# Substitutions in a nanobody directed at an ArsR family regulator

The target is an ArsR family transcriptional regulator from Burkholderiaceae, possibly a single domain of it: MNLALAILKTLEENKSPHLSEFDIEGALKNAFDLSNRSVGYHLNLLADANLVRSMGTDWRLTWDGHEFLKSATPNAFEDT

The starting binder is a nanobody (VHH): QVQLVETGGGLVQPGGSLRLSCTASGFNIERKLMTWYRQAPGKQRELVAVILSGAGLINYTDSVRGRFTISRDNTKNMVYLQMNSLKPEDTAVYYCNVFRSSSWGQGTQVTVSS

The target site is mostly helical and takes in Asn2 to Leu5, parts of the stretch from Tyr41 to Leu51, and parts of that from Trp63 to Ala72. It mixes hydrophobic and polar side chains with the acidic Asp48, Asp64 and Glu67.

All structures and binding outcomes here come from computation, and none has been measured. Each mutant is built on the running best and compared with it, beginning with the starting nanobody, which has no reliably modelled pose. Substituted residues belong to the binder and their contact partners to the target. Numbering is sequential along each chain and follows no antibody scheme.

## Leu33His + Ala55Val + Gly56Glu

These substitutions make CDR1 more polar and add bulk and charge to CDR2, at positions with no known contacts. The mutant is predicted to bind worse. Its placement is also uncertain, so contacts offer no explanation.

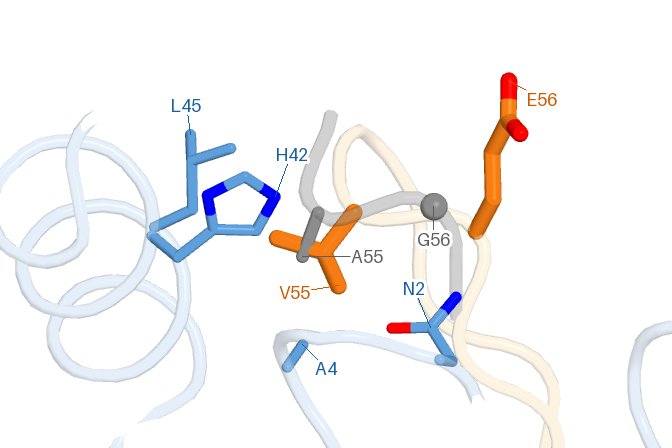
Ala55Val and Gly56Glu with target Asn2, Ala4, His42 and Leu45, showing old side chains in gray, new ones in orange and target residues in blue. Throughout, dashed lines are the polar contacts of just the one model drawn; the text follows the consensus of the predictions, so the two can differ.

## Arg31Gln + Val50Ile + Gly56Ile

CDR1 loses a positive charge and two CDR2 residues of unknown contacts become isoleucine. Predicted affinity is essentially unchanged. No dependable pose emerges, and the starting design stays.

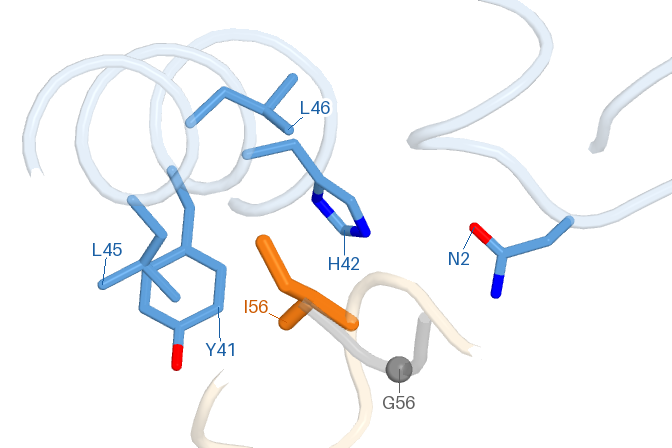
Gly56Ile with target Asn2, Tyr41, His42 and Leu45.

## Arg31Tyr + Ile58Arg + Arg100Tyr

Tyrosines replace arginines in CDR1 and CDR3, while CDR2 gains an arginine; none of the old residues has an established partner. The mutant comes out behind in the prediction, with a pose too doubtful to interpret.

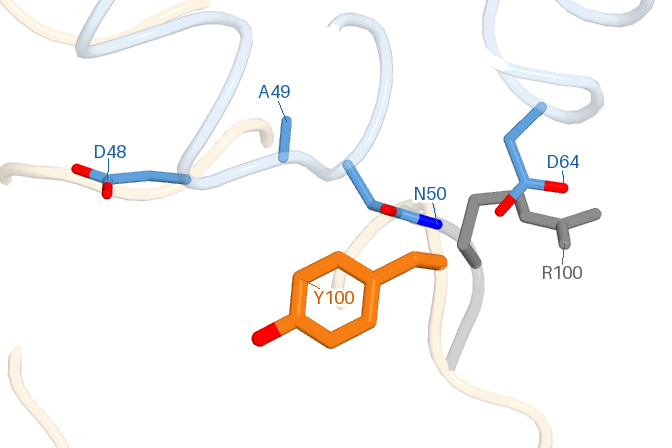
Arg100Tyr with target Asp48, Ala49 and Asp64, the old binder superposed on the new pose.

## Arg31His + Phe99Asp + Arg100Lys

Two arginines give way to histidine and lysine, and a CDR3 aromatic ring to a carboxylate, again at positions of unknown contacts. Predicted affinity decreases, for reasons the unsettled structure cannot reveal.

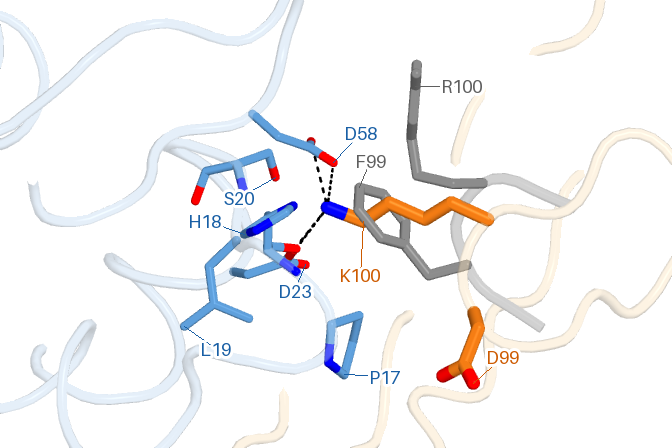
Phe99Asp and Arg100Lys with target His18, Asp23 and Asp58, the old binder superposed on the new pose.

## Leu52Tyr + Asn59Leu + Arg100Val

CDR2 gains an aromatic and an aliphatic side chain, and CDR3 loses its charge, with no prior contacts to go on. This mutant is predicted to bind worse and remains without a credible pose.

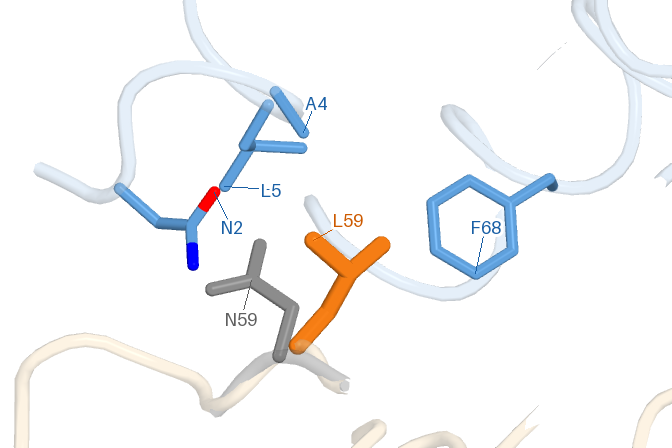
Asn59Leu with target Ala4, Leu5 and Phe68, the old binder superposed on the new pose.

## Val50Ala + Gly54Ala + Asn59Trp

Three CDR2 residues without assigned partners change: position 50 shrinks, 54 gains a methyl group and 59 becomes a large aromatic. Predicted affinity increases, and the mutant becomes the running best.

A defined pose now appears. Ala50 lies against target Phe68, Trp59 covers Phe68 and Ala72, and Ala54 makes no lasting contact. The indole plausibly buries hydrophobic surface that asparagine cannot, with alanine leaving room beside it, although the substitutions are not tested singly.

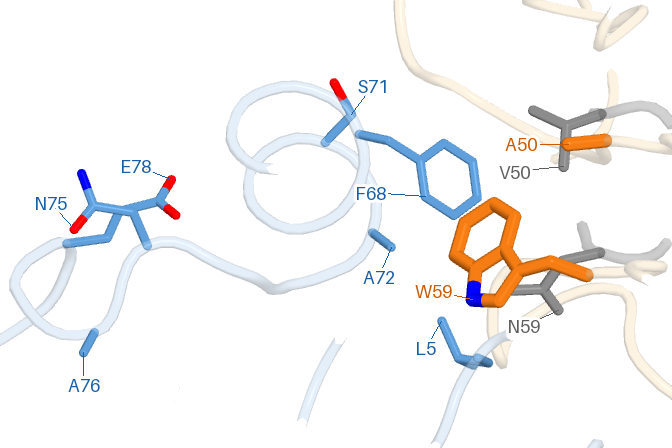
Asn59Trp and Val50Ala with target Leu5, Phe68, Ser71 and Ala72.

## Ala50Val + Trp59Asn + Arg100Gly

Ala50 and Trp59, both touching target Phe68, revert to their original identities. Arg100, which rests against Asp64 and Glu67 and forms a salt bridge with Asp64, loses its side chain. The mutant is predicted to bind far worse. The pose becomes unreliable, perhaps because hydrophobic and polar contacts are removed together.

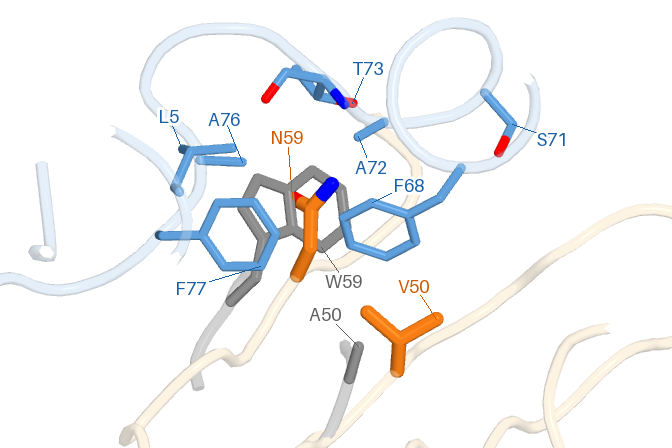
Trp59Asn and Ala50Val with target Leu5, Phe68 and Ala72.

## Ala50Val + Trp59Asn + Ser101Gly

The same two reversions at target Phe68 now accompany a change at Ser101, a CDR3 residue with no steady partner. The modelled interface deteriorates, though a pose survives.

Val50 still meets Phe68, but Asn59 only grazes Leu5 and Ala72. Ile58 loses its backbone hydrogen bond to Asn2, while Ala54 gains contact with Leu45. Since Gly101 also stays clear of the target, the reversions are the likelier cause. The milder decline than in the previous mutant suggests that Arg100 helps in this background.

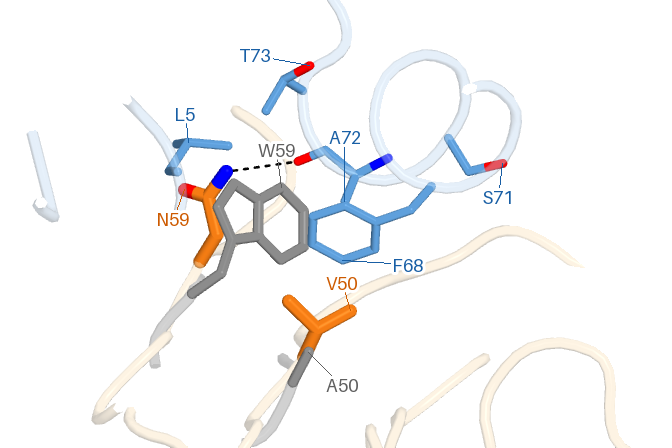
Trp59Asn and Ala50Val with target Phe68, Ser71 and Ala72.

## Ala55Pro + Leu57Phe + Phe99Gly

Ala55 brushes target His42, Leu57 sits against Ala4, Leu5 and Phe68, and Phe99 spans Leu51, Asp64, Glu67 and Phe68. Replacing all three leaves the mutant behind in the prediction, without a trustworthy pose. Removing the broad Phe99 contact is a plausible cause, though proline or the larger residue at 57 could also distort CDR2.

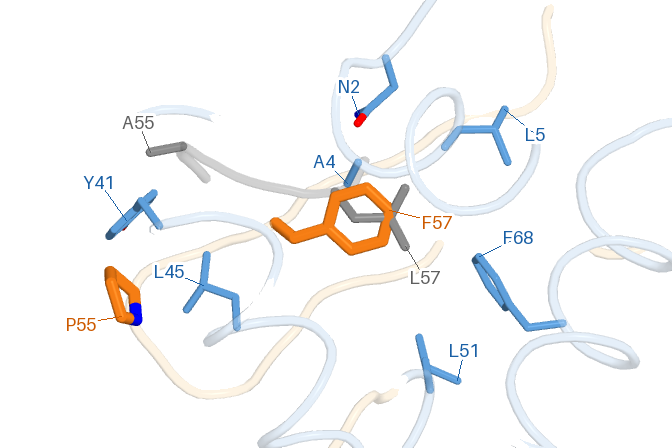
Leu57Phe and Ala55Pro with target Ala4, Leu5, Leu45 and Phe68.

## Leu33Ser + Leu52Met + Arg100Thr

Leu33 contacts target Leu51 and Phe68, Leu52 contacts Leu45, Leu46 and Ala49, and Arg100 pairs with Asp64. With serine, methionine and threonine in their places, predicted affinity decreases sharply and the placement becomes uncertain. A small polar serine probably covers the hydrophobic patch poorly, but its effect cannot be separated from the others.

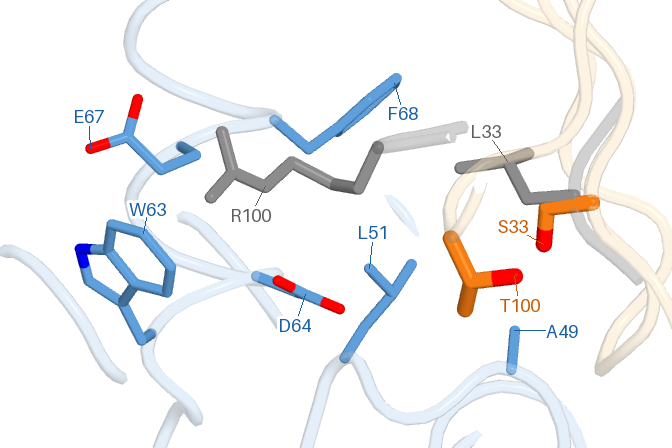
Arg100Thr and Leu33Ser with target Leu51, Asp64, Glu67 and Phe68, the mutant superposed on the earlier pose.

## Ala50Glu + Leu57Ile + Ile58Leu

A carboxylate replaces the Ala50 methyl group at target Phe68. Leu57, against Ala4, Leu5 and Phe68, and Ile58, whose backbone hydrogen-bonds to Asn2, exchange isomers. The mutant is predicted to bind much worse, and no clear pose remains. The cost of burying a charge against an aromatic ring makes Glu50 the leading suspect.

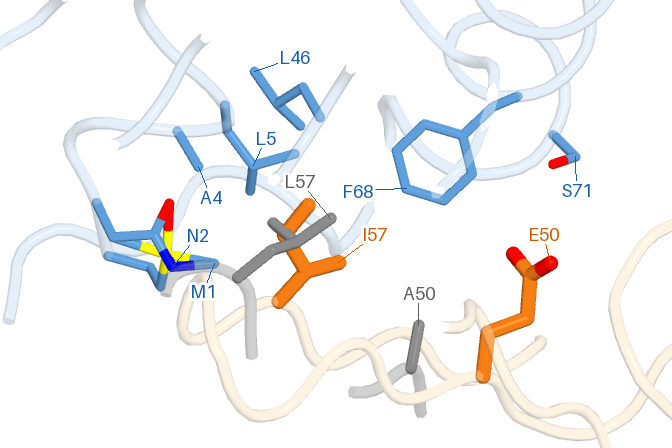
Leu57Ile and Ala50Glu with target Ala4, Leu5 and Phe68.

## Asn28Thr + Gly56Tyr + Ile58Leu

Asn28 in CDR1 has no steady partner, while Gly56 and Ile58 reach the target through backbone hydrogen bonds to Asn2. With threonine, tyrosine and leucine installed, the modelled interface improves greatly, and this mutant becomes the running best.

Tyr56 nestles among target Asn2, Ala4, His42 and Leu45, hydrogen-bonding to His42 and to the backbone of Leu3 and Ala4. Leu58 keeps the Asn2 bond and adds packing against Ala4, Leu5 and Phe68. Leu57 leaves Phe68 and gains a backbone bond to Asn2, Arg100 adds a salt bridge to Glu67, and Thr28 remains unengaged.

Tyrosine probably suits this partly polar surface by combining a ring with a hydrogen-bonding hydroxyl, though Leu58 may share the credit. Its presence here also suggests that Leu58 alone does not explain the previous mutant's decline.

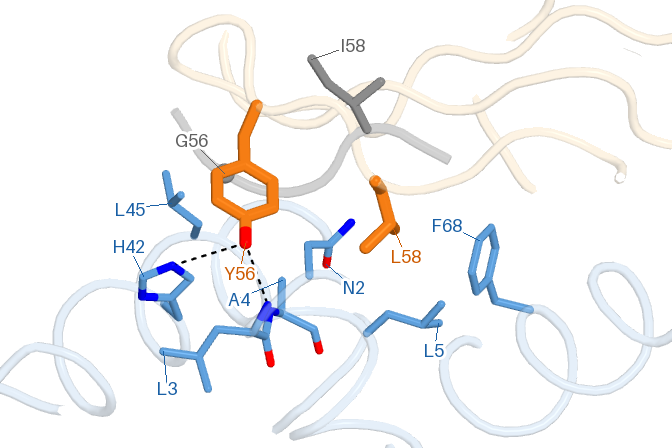
Gly56Tyr and Ile58Leu with target Asn2, Leu3, Ala4, Leu5, His42, Leu45 and Phe68.

## Ala50Ile + Leu52Ser + Arg100Ala

Ala50, against target Phe68, grows larger. Leu52, now against Leu46, and Arg100, bridging Asp64 and Glu67, both shrink. The mutant comes out far behind in the prediction and cannot be placed reliably. Crowding at Phe68 and lost packing at Leu46 may both contribute, alongside the missing salt bridges.

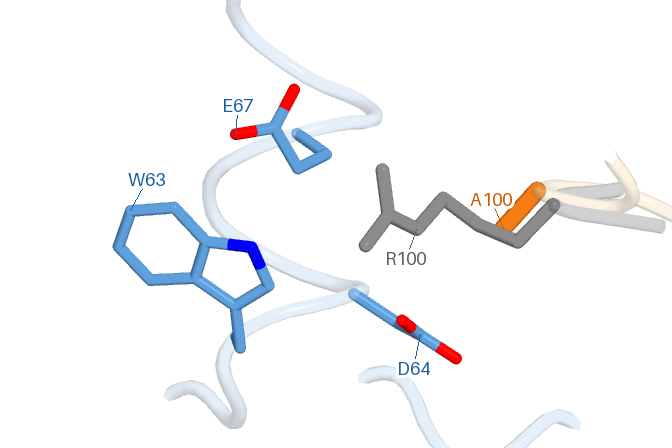
Arg100Ala with target Trp63, Asp64 and Glu67, the mutant superposed on the earlier pose.

## Leu33Ile + Leu52Ala + Tyr56Asp

These substitutions alter Leu33 at target Leu51 and Phe68, Leu52 at Leu46, and Tyr56 in its network around Ala4 and His42. Predicted affinity decreases steeply, leaving no dependable pose. Aspartate probably lacks the reach and surface to replace tyrosine, and alanine may leave a gap beside Leu46.

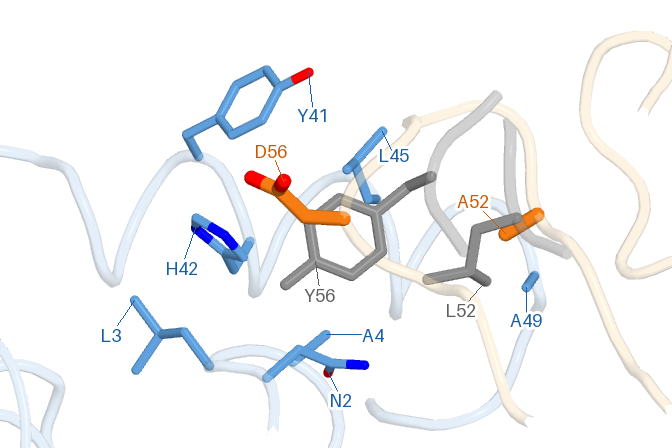
Tyr56Asp and Leu52Ala with target Ala4, His42, Leu45 and Ala49, the mutant superposed on the earlier pose.

## Ser53Asp + Trp59Phe + Arg100Asp

Ser53 skims target Leu45. Trp59 covers Phe68 and Ala72 and hydrogen-bonds to the Ala72 backbone, while Arg100 holds two salt bridges. With an aspartate at each of 53 and 100 and a smaller ring at 59, predicted binding stays about level, and the running best is retained.

Asp53 remains peripheral, and Phe59 preserves the packing without the hydrogen bond, suggesting that the aromatic surface matters most. Asp100 touches the like-charged Asp64, and the contacts do not explain why this is tolerated. The salt bridges appear dispensable here, which cautions against blaming earlier declines on position 100 alone.

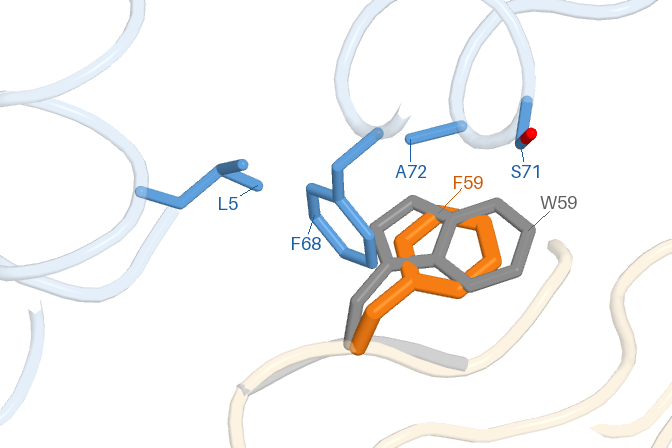
Trp59Phe with target Leu5, Phe68, Ser71 and Ala72.

## Ser53Gly + Leu58Glu + Phe99Tyr

Ser53, at the edge of target Leu45, loses its side chain. Leu58, against Ala4, Leu5 and Phe68, becomes charged, and Phe99, between Leu51 and Phe68, gains a hydroxyl. The mutant is predicted to bind far worse, and its pose is uncertain. Glutamate seems ill suited to those nonpolar neighbours, although the added hydroxyl may also be hard to accommodate.

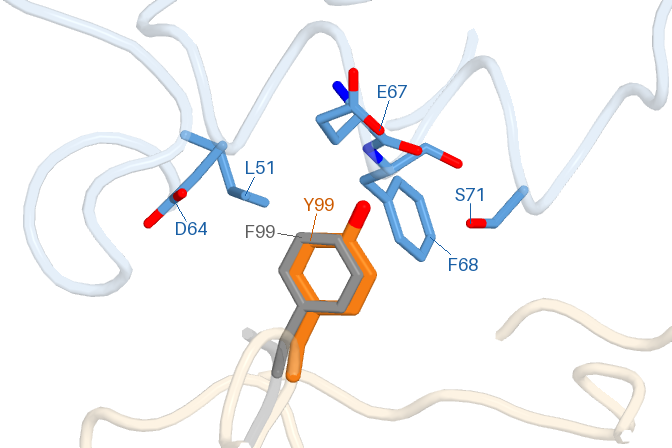
Phe99Tyr with target Leu51, Asp64, Glu67 and Phe68.

## Ser53Phe + Phe99Ile + Arg100His

Ser53, marginal at target Leu45, becomes aromatic. Phe99, spanning Leu51, Asp64, Glu67 and Phe68, becomes aliphatic, and histidine replaces the salt-bridging Arg100. The modelled interface deteriorates severely, although it remains defined.

Phe53 packs against Leu45 and Leu52 gains Ala49, but Ile99 reaches only Phe68. His100 touches and hydrogen-bonds to Asp64. Elsewhere, Arg31 leaves Asp48, and Tyr56 loses its Asn2 packing and its bond to the Ala4 backbone. Given the tolerance of Asp100, the likelier causes are the reduced coverage at 99 or a shift of CDR2 caused by Phe53.

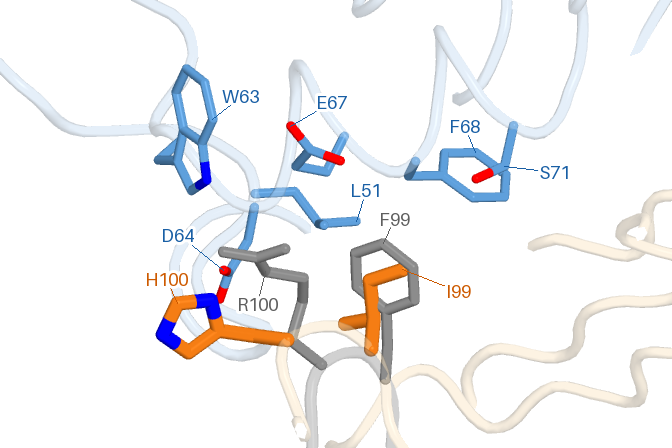
Phe99Ile and Arg100His with target Leu51, Asp64, Glu67 and Phe68.

## What the target wants from a binder

The overall best carries Asn28Thr + Val50Ala + Gly54Ala + Gly56Tyr + Ile58Leu + Asn59Trp. It has a confidently modelled interface and is predicted to bind far better than the starting nanobody.

Its sequence is: QVQLVETGGGLVQPGGSLRLSCTASGFTIERKLMTWYRQAPGKQRELVAAILSAAYLLWYTDSVRGRFTISRDNTKNMVYLQMNSLKPEDTAVYYCNVFRSSSWGQGTQVTVSS

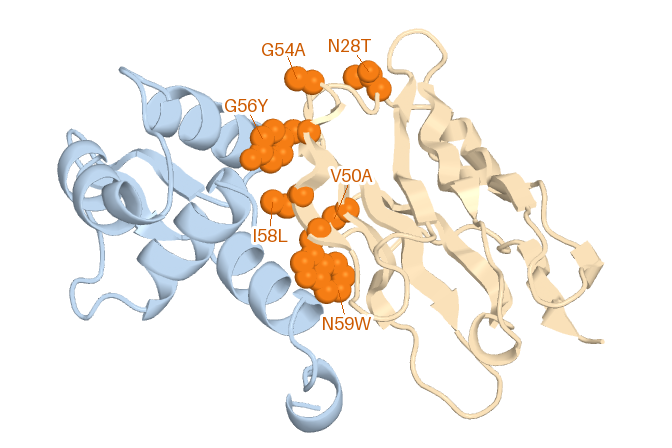
The final complex, with the target in pale blue, the binder in pale orange and side chains that differ from the start as orange spheres.

The predictions favor a hydrophobic enclosure of target Phe68, formed by binder Leu33, framework Leu47, Ala50, Leu58, Trp59 and Phe99. Within it they favor a small residue at 50, leucine at 58, tryptophan or phenylalanine at 59, and phenylalanine at 99. They also favor a second anchor, with Tyr56 packing and hydrogen-bonding between the target's N-terminus and His42, supported by backbone bonds from 57 and 58 to Asn2 and by Leu52 against Leu46. At the polar rim, Arg31 touches Asp48 and Arg100 pairs with Asp64 and Glu67, though the positive charge at 100 appears optional.

Because substitutions always come in groups, the cautions are inferences. The predictions argue against negative charge at 50, 56 or 58, small side chains at 33 or 52, loss of the aromatic ring at 59, and replacement of Phe99.